Scientist: The target is a GntR family transcriptional regulator from Bacillota: MSLLDHENDNEGQNSLGNKIFRKLQDDILNGKYEPGDVLTETKLSEELGVSRTPIREALKQLELEGLVKTTPGSKRVIVQGITEQDIEDIYTIRMMIEGLAARWAAEKITPEEAKMLKEVVDFEEFYTMKGGNAGNLIKIDSKFHDLVFKASKSRPLIHILSTFHHYVQSARRASFSTPGRAQKVFEEHKAIAQAIIDKDPDLAEKLTTQHVKNARDNLLMQKKLREMKKNKKSKIDSEKQEE

The starting binder is a nanobody, numbered sequentially along its chain: EVQLVESGGGLVQPGGSLRLSCAASGRDVSDLFVAWYRQAPGKGRELVAGIVPDGGAVYADSVKGRFTISRDNAKNTLYLQMNSLRPEDTAVYYCAAVQEVDDEPEPPLDLFRFYWGQGTLVTVSS

Here is the predicted structure of the unmutated complex.
Amino acid sequence: MSLLDHENDNEGQNSLGNKIFRKLQDDILNGKYEPGDVLTETKLSEELGVSRTPIREALKQLELEGLVKTTPGSKRVIVQGITEQDIEDIYTIRMMIEGLAARWAAEKITPEEAKMLKEVVDFEEFYTMKGGNAGNLIKIDSKFHDLVFKASKSRPLIHILSTFHHYVQSARRASFSTPGRAQKVFEEHKAIAQAIIDKDPDLAEKLTTQHVKNARDNLLMQKKLREMKKNKKSKIDSEKQEE
Amino acid sequence: EVQLVESGGGLVQPGGSLRLSCAASGRDVSDLFVAWYRQAPGKGRELVAGIVPDGGAVYADSVKGRFTISRDNAKNTLYLQMNSLRPEDTAVYYCAAVQEVDDEPEPPLDLFRFYWGQGTLVTVSS
């Protein structure tokens, strides 16, 4: 029986709409659906084994978030996704506000939260020594930041920063492919965690701002390298044509 | 639920040896990331040695060549053989296990569960 068979009332359909929204959001952000791809209620209903109502609700939520665009008078929905410029903008915004979350975490972290934060860093150390893969490293990274954001006790910061981290998850995963990056990230996380546990808000903010700046610098460097490779290939192709 | 009980700590002279044991119950150690950590007075906790489920061992640089981590799956027990002990090895030694859990679709992200023993004191002193 599919998780999408419903014998239940409106509460079951509301919960199902949220599940479909999260699945489609992840599919778009991870690249299963690419910008320009066309989604239809009918095709999604067939793929997911559900009625069109919860799908329509999920697609409306995706449109409100800007991840899809609808065409008036059509059941076609066009994937927009998160552009490369959107990712760069998100990293710039993170650089300006993520340090505040760490500052407030250092001021407000409870002993239980501090214990959990230390445990995540201890596990990250172990995993980094093992030469961890990108999939496990992104999970550890997500747990670390989730704990810091929640320790800030600010609902607006938790919401905004968690959303941003989710939106740029593919860029975060790709960054661990840079040689030596995993070790540097661990060292940065360890220092941030220690500042928060030691109740040092100024240091926590400074270290977190630098951590996000380092991540943004890596993103921009990877973009520059892709552009250099693209320009070199185009020049080689032009030279071959002249011959 | 995983429970870990350490034993084998004690007082030993420099250059001596000790073997720490960690008896596990609740889950097989072969299915977990298992490790030894230590905490010297006034210092933060640090990783000493660990074993991943695939059987690989990792060691901190400060103990390489002197310490050997191992496990006995039949006894569900983790060991740390400590040789050529130095005064700077004085610490409380903790057994730890990490269980990876299924992804949750919503916050909070409960991706890992950590289990710790009570600790066993190792003192290296003449």

All structures and binding outcomes here are computed predictions, not laboratory measurements.

The first step is L109E+F114Y in the binder. Does it make association with the target less stable?

Colleague: Yes, predicted association becomes far less stable. In CDR3, L109 rests against target S142 and makes a backbone hydrogen bond to K143, while F114 lies against target E119 and F123. The variant cannot be placed reliably, and neither edit can be blamed alone. The starting design remains the current lead.

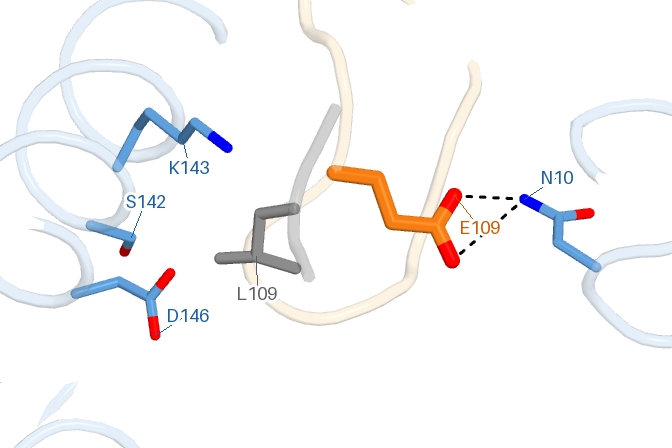
L109E near target N10, S142, K143 and D146, with the old side chain gray, the new one orange and target residues blue. Only one of the repeated predictions is pictured each time, with dashes for its possible hydrogen bonds; only those that persist from model to model count as bonds in the text.

Scientist: Would G50V+D110W be worth keeping?

Colleague: No, predicted binding declines. G50 in CDR2 only grazes target F126, as D110 in CDR3 does target K143. Both replacements add bulk that may not fit, but the variant's placement is too uncertain to tell.

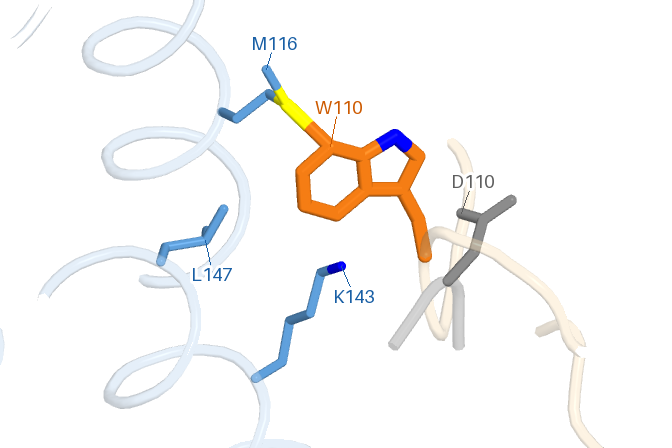
D110W near target M116, K143 and L147.

Scientist: How does predicted affinity change with F33Y?

Colleague: It rises, making this the current lead. In CDR1, both rings nestle against the target's aromatic F123, F126 and Y127. Tyrosine preserves that packing and adds a hydroxyl, which may suit the patch's polar rim, though no new contact accounts for the gain.

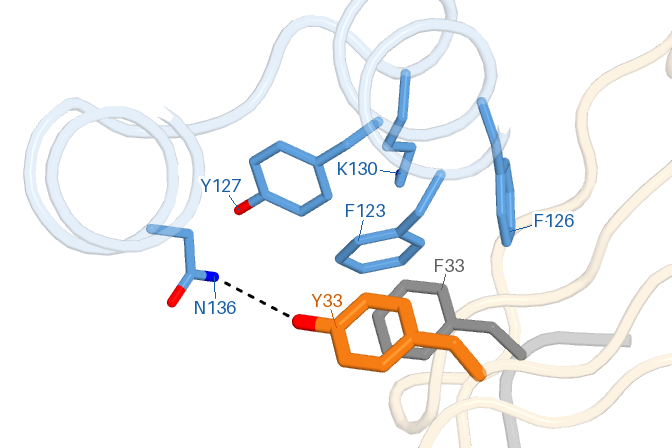
F33Y with target F123, F126, Y127, K130 and N136.

Scientist: I need a binder at least as good as the current lead. Does adding P108V clear that bar?

Colleague: Yes, it is predicted to surpass it, and the edit carries forward. P108 in CDR3 brushes target K150, whereas valine has no lasting contact. Elsewhere, binder Y33 gains target K130, L111 gains target K143, and L47 adds a backbone hydrogen bond to target E125, while binder L109, F112 and W116 lose some packing. Removing proline's backbone constraint may let the loop settle better.

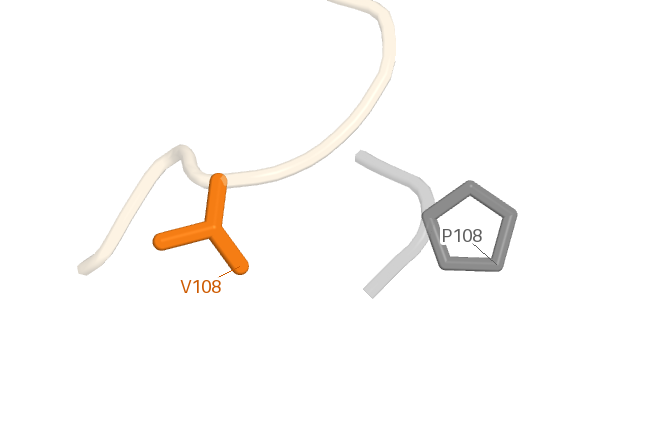
P108V, with the old binder laid onto the new pose and no target residue close enough to draw.

Scientist: Would you keep P107E or drop it?

Colleague: Drop it; modelled binding suffers. Neither residue at this CDR3 position holds a target contact, yet the binder shifts. Its V108 and F112 gain target S142 and K139, while L111 and F114 lose target K143 and D122. This proline may help by shaping the loop.

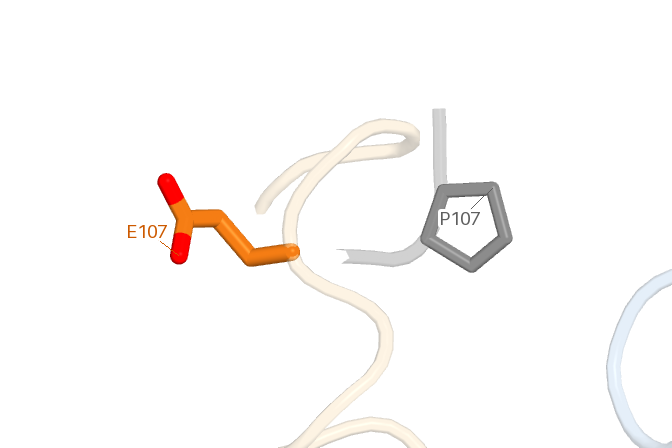
P107E, with the old binder laid onto the new pose and no target residue within drawing range.

Scientist: Assume the next step introduces A35Y. Is binding predicted to drop?

Colleague: Yes, it is. Both alanine and tyrosine at this CDR1 position touch target F126, but the larger ring may push the binder into its altered pose. Binder E100 gains a salt bridge to target K139, while L47 loses its hydrogen bond to target E125 and F114 leaves target D122.

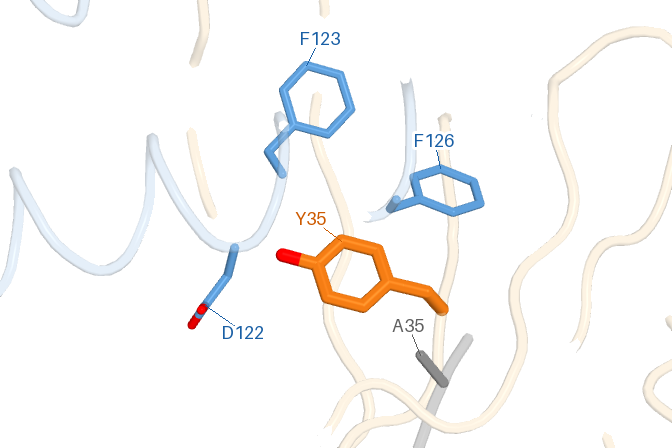
A35Y beside target D122, F123 and F126.

Scientist: Does F114R make the association less stable?

Colleague: Yes, far less stable in the prediction. The CDR3 phenylalanine sits against target E119, D122 and F123. Arginine might seem a match for those acids, but no dependable binding arrangement emerges. The site probably needs a nonpolar ring against target F123 more than a complementary charge.

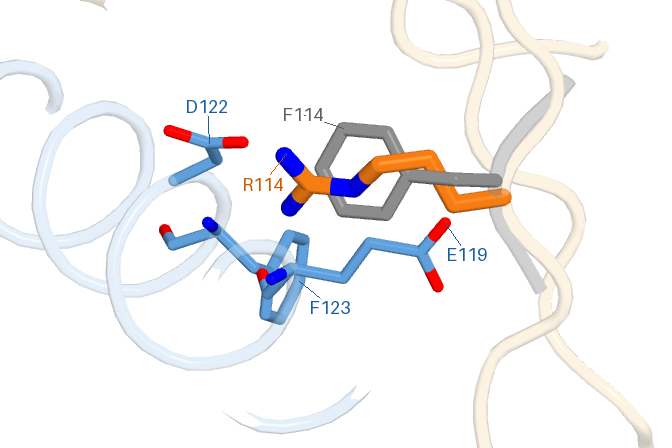
F114R laid onto the earlier design's pose, near target E119, D122 and F123.

Scientist: If I51M were adopted, would it be worth keeping?

Colleague: No, computed binding declines. Either side chain at this CDR2 position only skims target F126. The pose moves, separating binder A35 from target F126 and Y33 from target K130. Branched isoleucine may support the neighbouring binding residues better than flexible methionine.

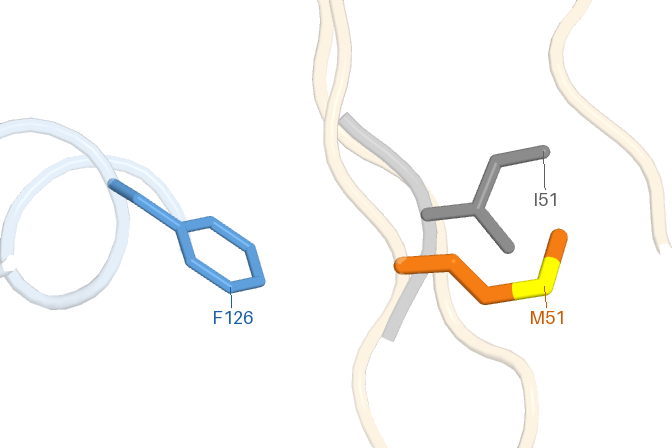
I51M near target F126.

Scientist: Describe the change in predicted affinity from L109G+F114N.

Colleague: It falls sharply, leaving no trustworthy pose. In the current lead, L109 hardly reaches target K143, whereas F114 covers target E119, D122 and F123. Losing the ring is a plausible cause, but glycine could also loosen CDR3, and this step cannot separate the effects.

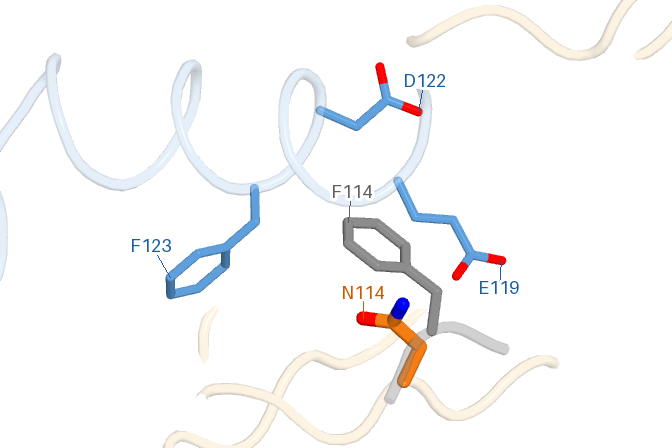
F114N with target E119, D122 and F123.

Scientist: Is the V58I variant at least as good as the current lead?

Colleague: No, it is predicted to fall short. Both CDR2 side chains meet target F126, M129 and K130. Binder R45 and W116 gain contacts, but Y33 loses target K130, L47 its hydrogen bond to target E125, and F114 its contact with target D122. Even a little extra bulk may disturb the surrounding fit.

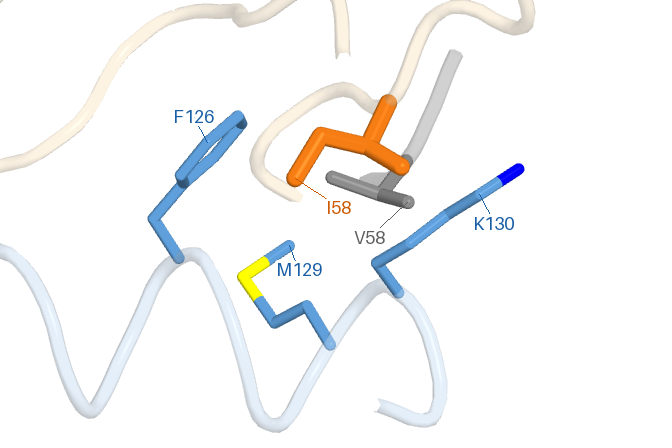
V58I against target F126, M129 and K130.

Scientist: Keep or drop Y33S?

Colleague: Drop it; predicted binding suffers badly. Y33 in CDR1 spans target F123, F126 and K130, while serine reaches only F126. The binder shifts, and its F112 also loses target F123. Serine still offers a hydroxyl, so the ring's broad surface appears to be what is missing.

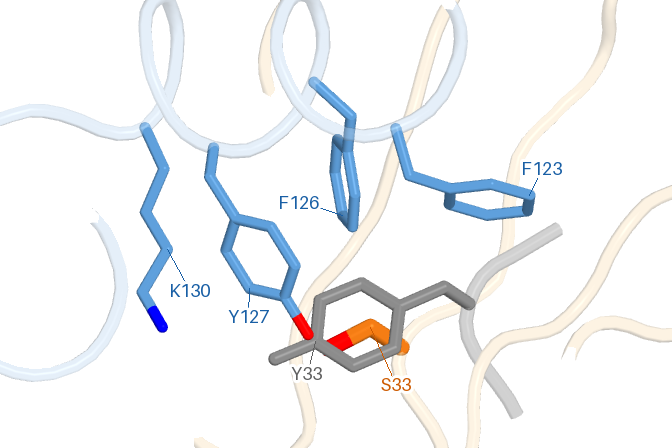
Y33S with target F123, F126, Y127 and K130.

Scientist: Suppose V52K+L111Y were introduced. Is binding predicted to drop?

Colleague: No, it is predicted to rise, and this becomes the current lead. In CDR2, V52 touches target F126 and K130. Lysine lies along target F126 and Y127 and hydrogen-bonds to the backbone of Y127, M129 and G131, where a helix gives way to a loop. Exposed carbonyls there plausibly suit its amino group. In CDR3, L111 contacts target K139, I140 and K143, while tyrosine retains only K139. The pose shifts, with binder Y33 and E100 gaining hydrogen bonds to target N136. The credit belongs to the pair, since neither edit appears alone.

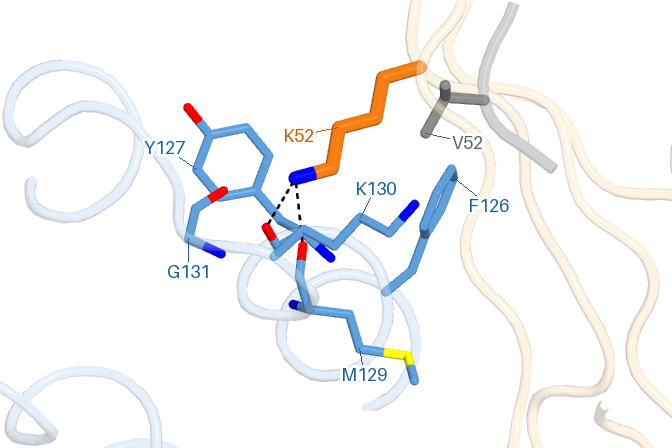
V52K with target F126, Y127, M129, K130 and G131.

Scientist: Does Y111E destabilize the association?

Colleague: Yes, the modelled association is less stable. Glutamate at this CDR3 position still lies against target K139, and binder E100 gains a salt bridge to that lysine. However, binder K52 loses its hydrogen bond to target G131, and P105 and L109 lose target R22 and D146. An opposite charge apparently does not replace the ring's support.

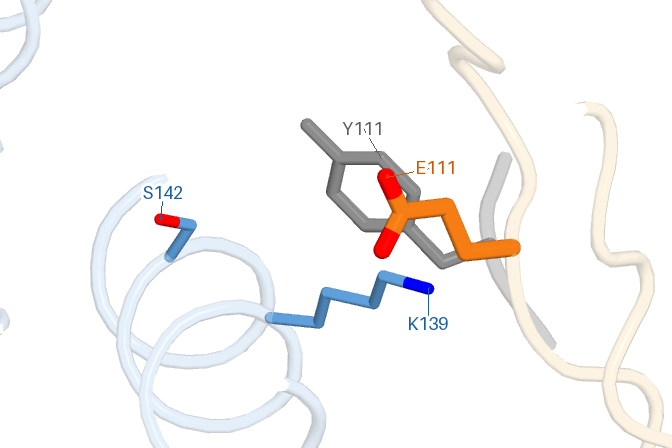
Y111E near target K139 and S142.

Scientist: Would E106R+F114I be worth adopting?

Colleague: No, predicted binding declines steeply, with no reliable placement. In CDR3, E106 has no persistent target partner, while F114 now presses against target E119, V120 and F123. Isoleucine is nonpolar but lacks a flat ring, so shape may matter, although the charge reversal could also contribute.

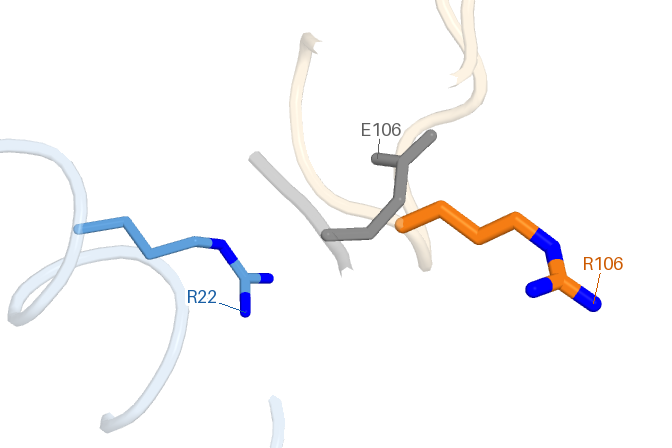
E106R laid onto the earlier design's pose, near target R22.

Scientist: What happens to predicted affinity with E106Q+F112E?

Colleague: It falls greatly, and the variant's position is uncertain. Binder E106 holds no steady contact, but its CDR3 neighbour F112 fits against target F123, K139 and I140. Burying a carboxylate on that largely nonpolar surface would probably be costly, though this step does not isolate it.

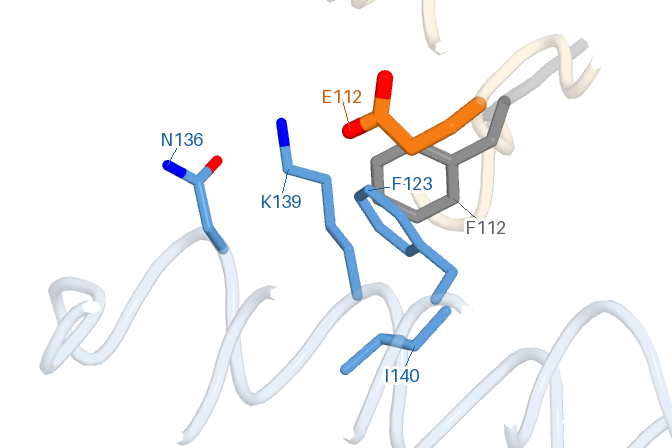
F112E with target F123, N136, K139 and I140.

Scientist: Does L109Y meet the bar set by the current lead?

Colleague: Yes, it about matches it in predicted binding. Leucine and tyrosine at this CDR3 position both rest on target S142 and D146, and binder P105 loses target R22. The ring seems tolerated without adding anything, so leucine stays.

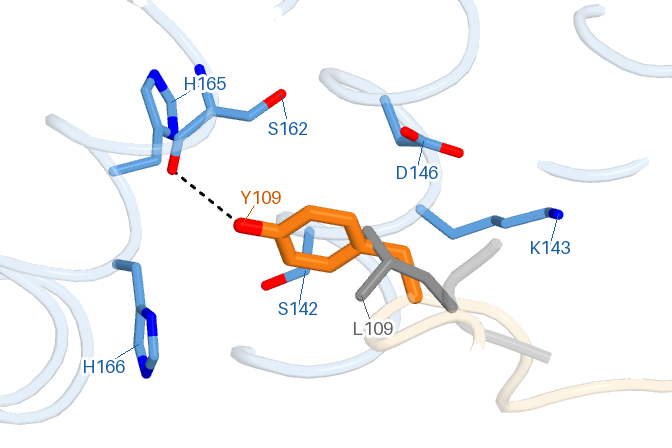
L109Y near target S142, K143, D146, S162, H165 and H166.

Scientist: Which design is best overall?

Colleague: The one carrying F33Y+V52K+P108V+L111Y, with a confidently modelled interface and far better predicted binding than the start: EVQLVESGGGLVQPGGSLRLSCAASGRDVSDLYVAWYRQAPGKGRELVAGIKPDGGAVYADSVKGRFTISRDNAKNTLYLQMNSLRPEDTAVYYCAAVQEVDDEPEPVLDYFRFYWGQGTLVTVSS

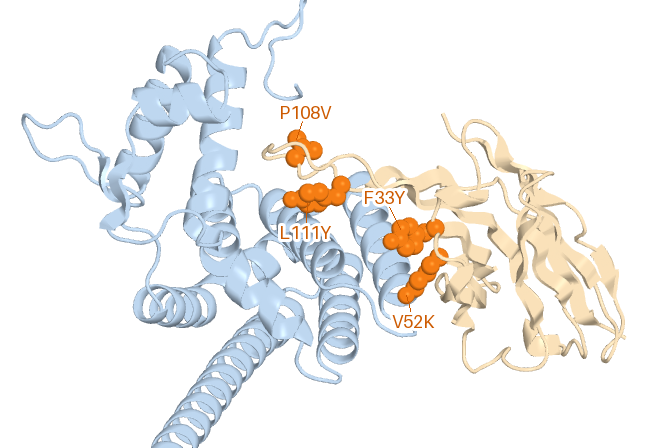
The final complex, with the target pale blue, the binder pale orange and side chains that differ from the start as orange spheres.

Scientist: What does this target want from a binder?

Colleague: The predictions favor covering target F123, F126 and Y127, with aromatic rings at binder positions 33, 112 and 114 and compact side chains at 35 and 58. Around that core, they favor the pairing of binder K52, reaching the target backbone, with Y111 against target K139. The framework contributes too: Y37 and R45 engage target D122, and W116 hydrogen-bonds to target E119. Supporting positions favor binder I51, P107 and V108, while 109 accepts leucine or tyrosine.

The predictions argue against shrinking the core rings, crowding target F126, or trading an aromatic side chain for a charge merely because an opposite charge lies nearby.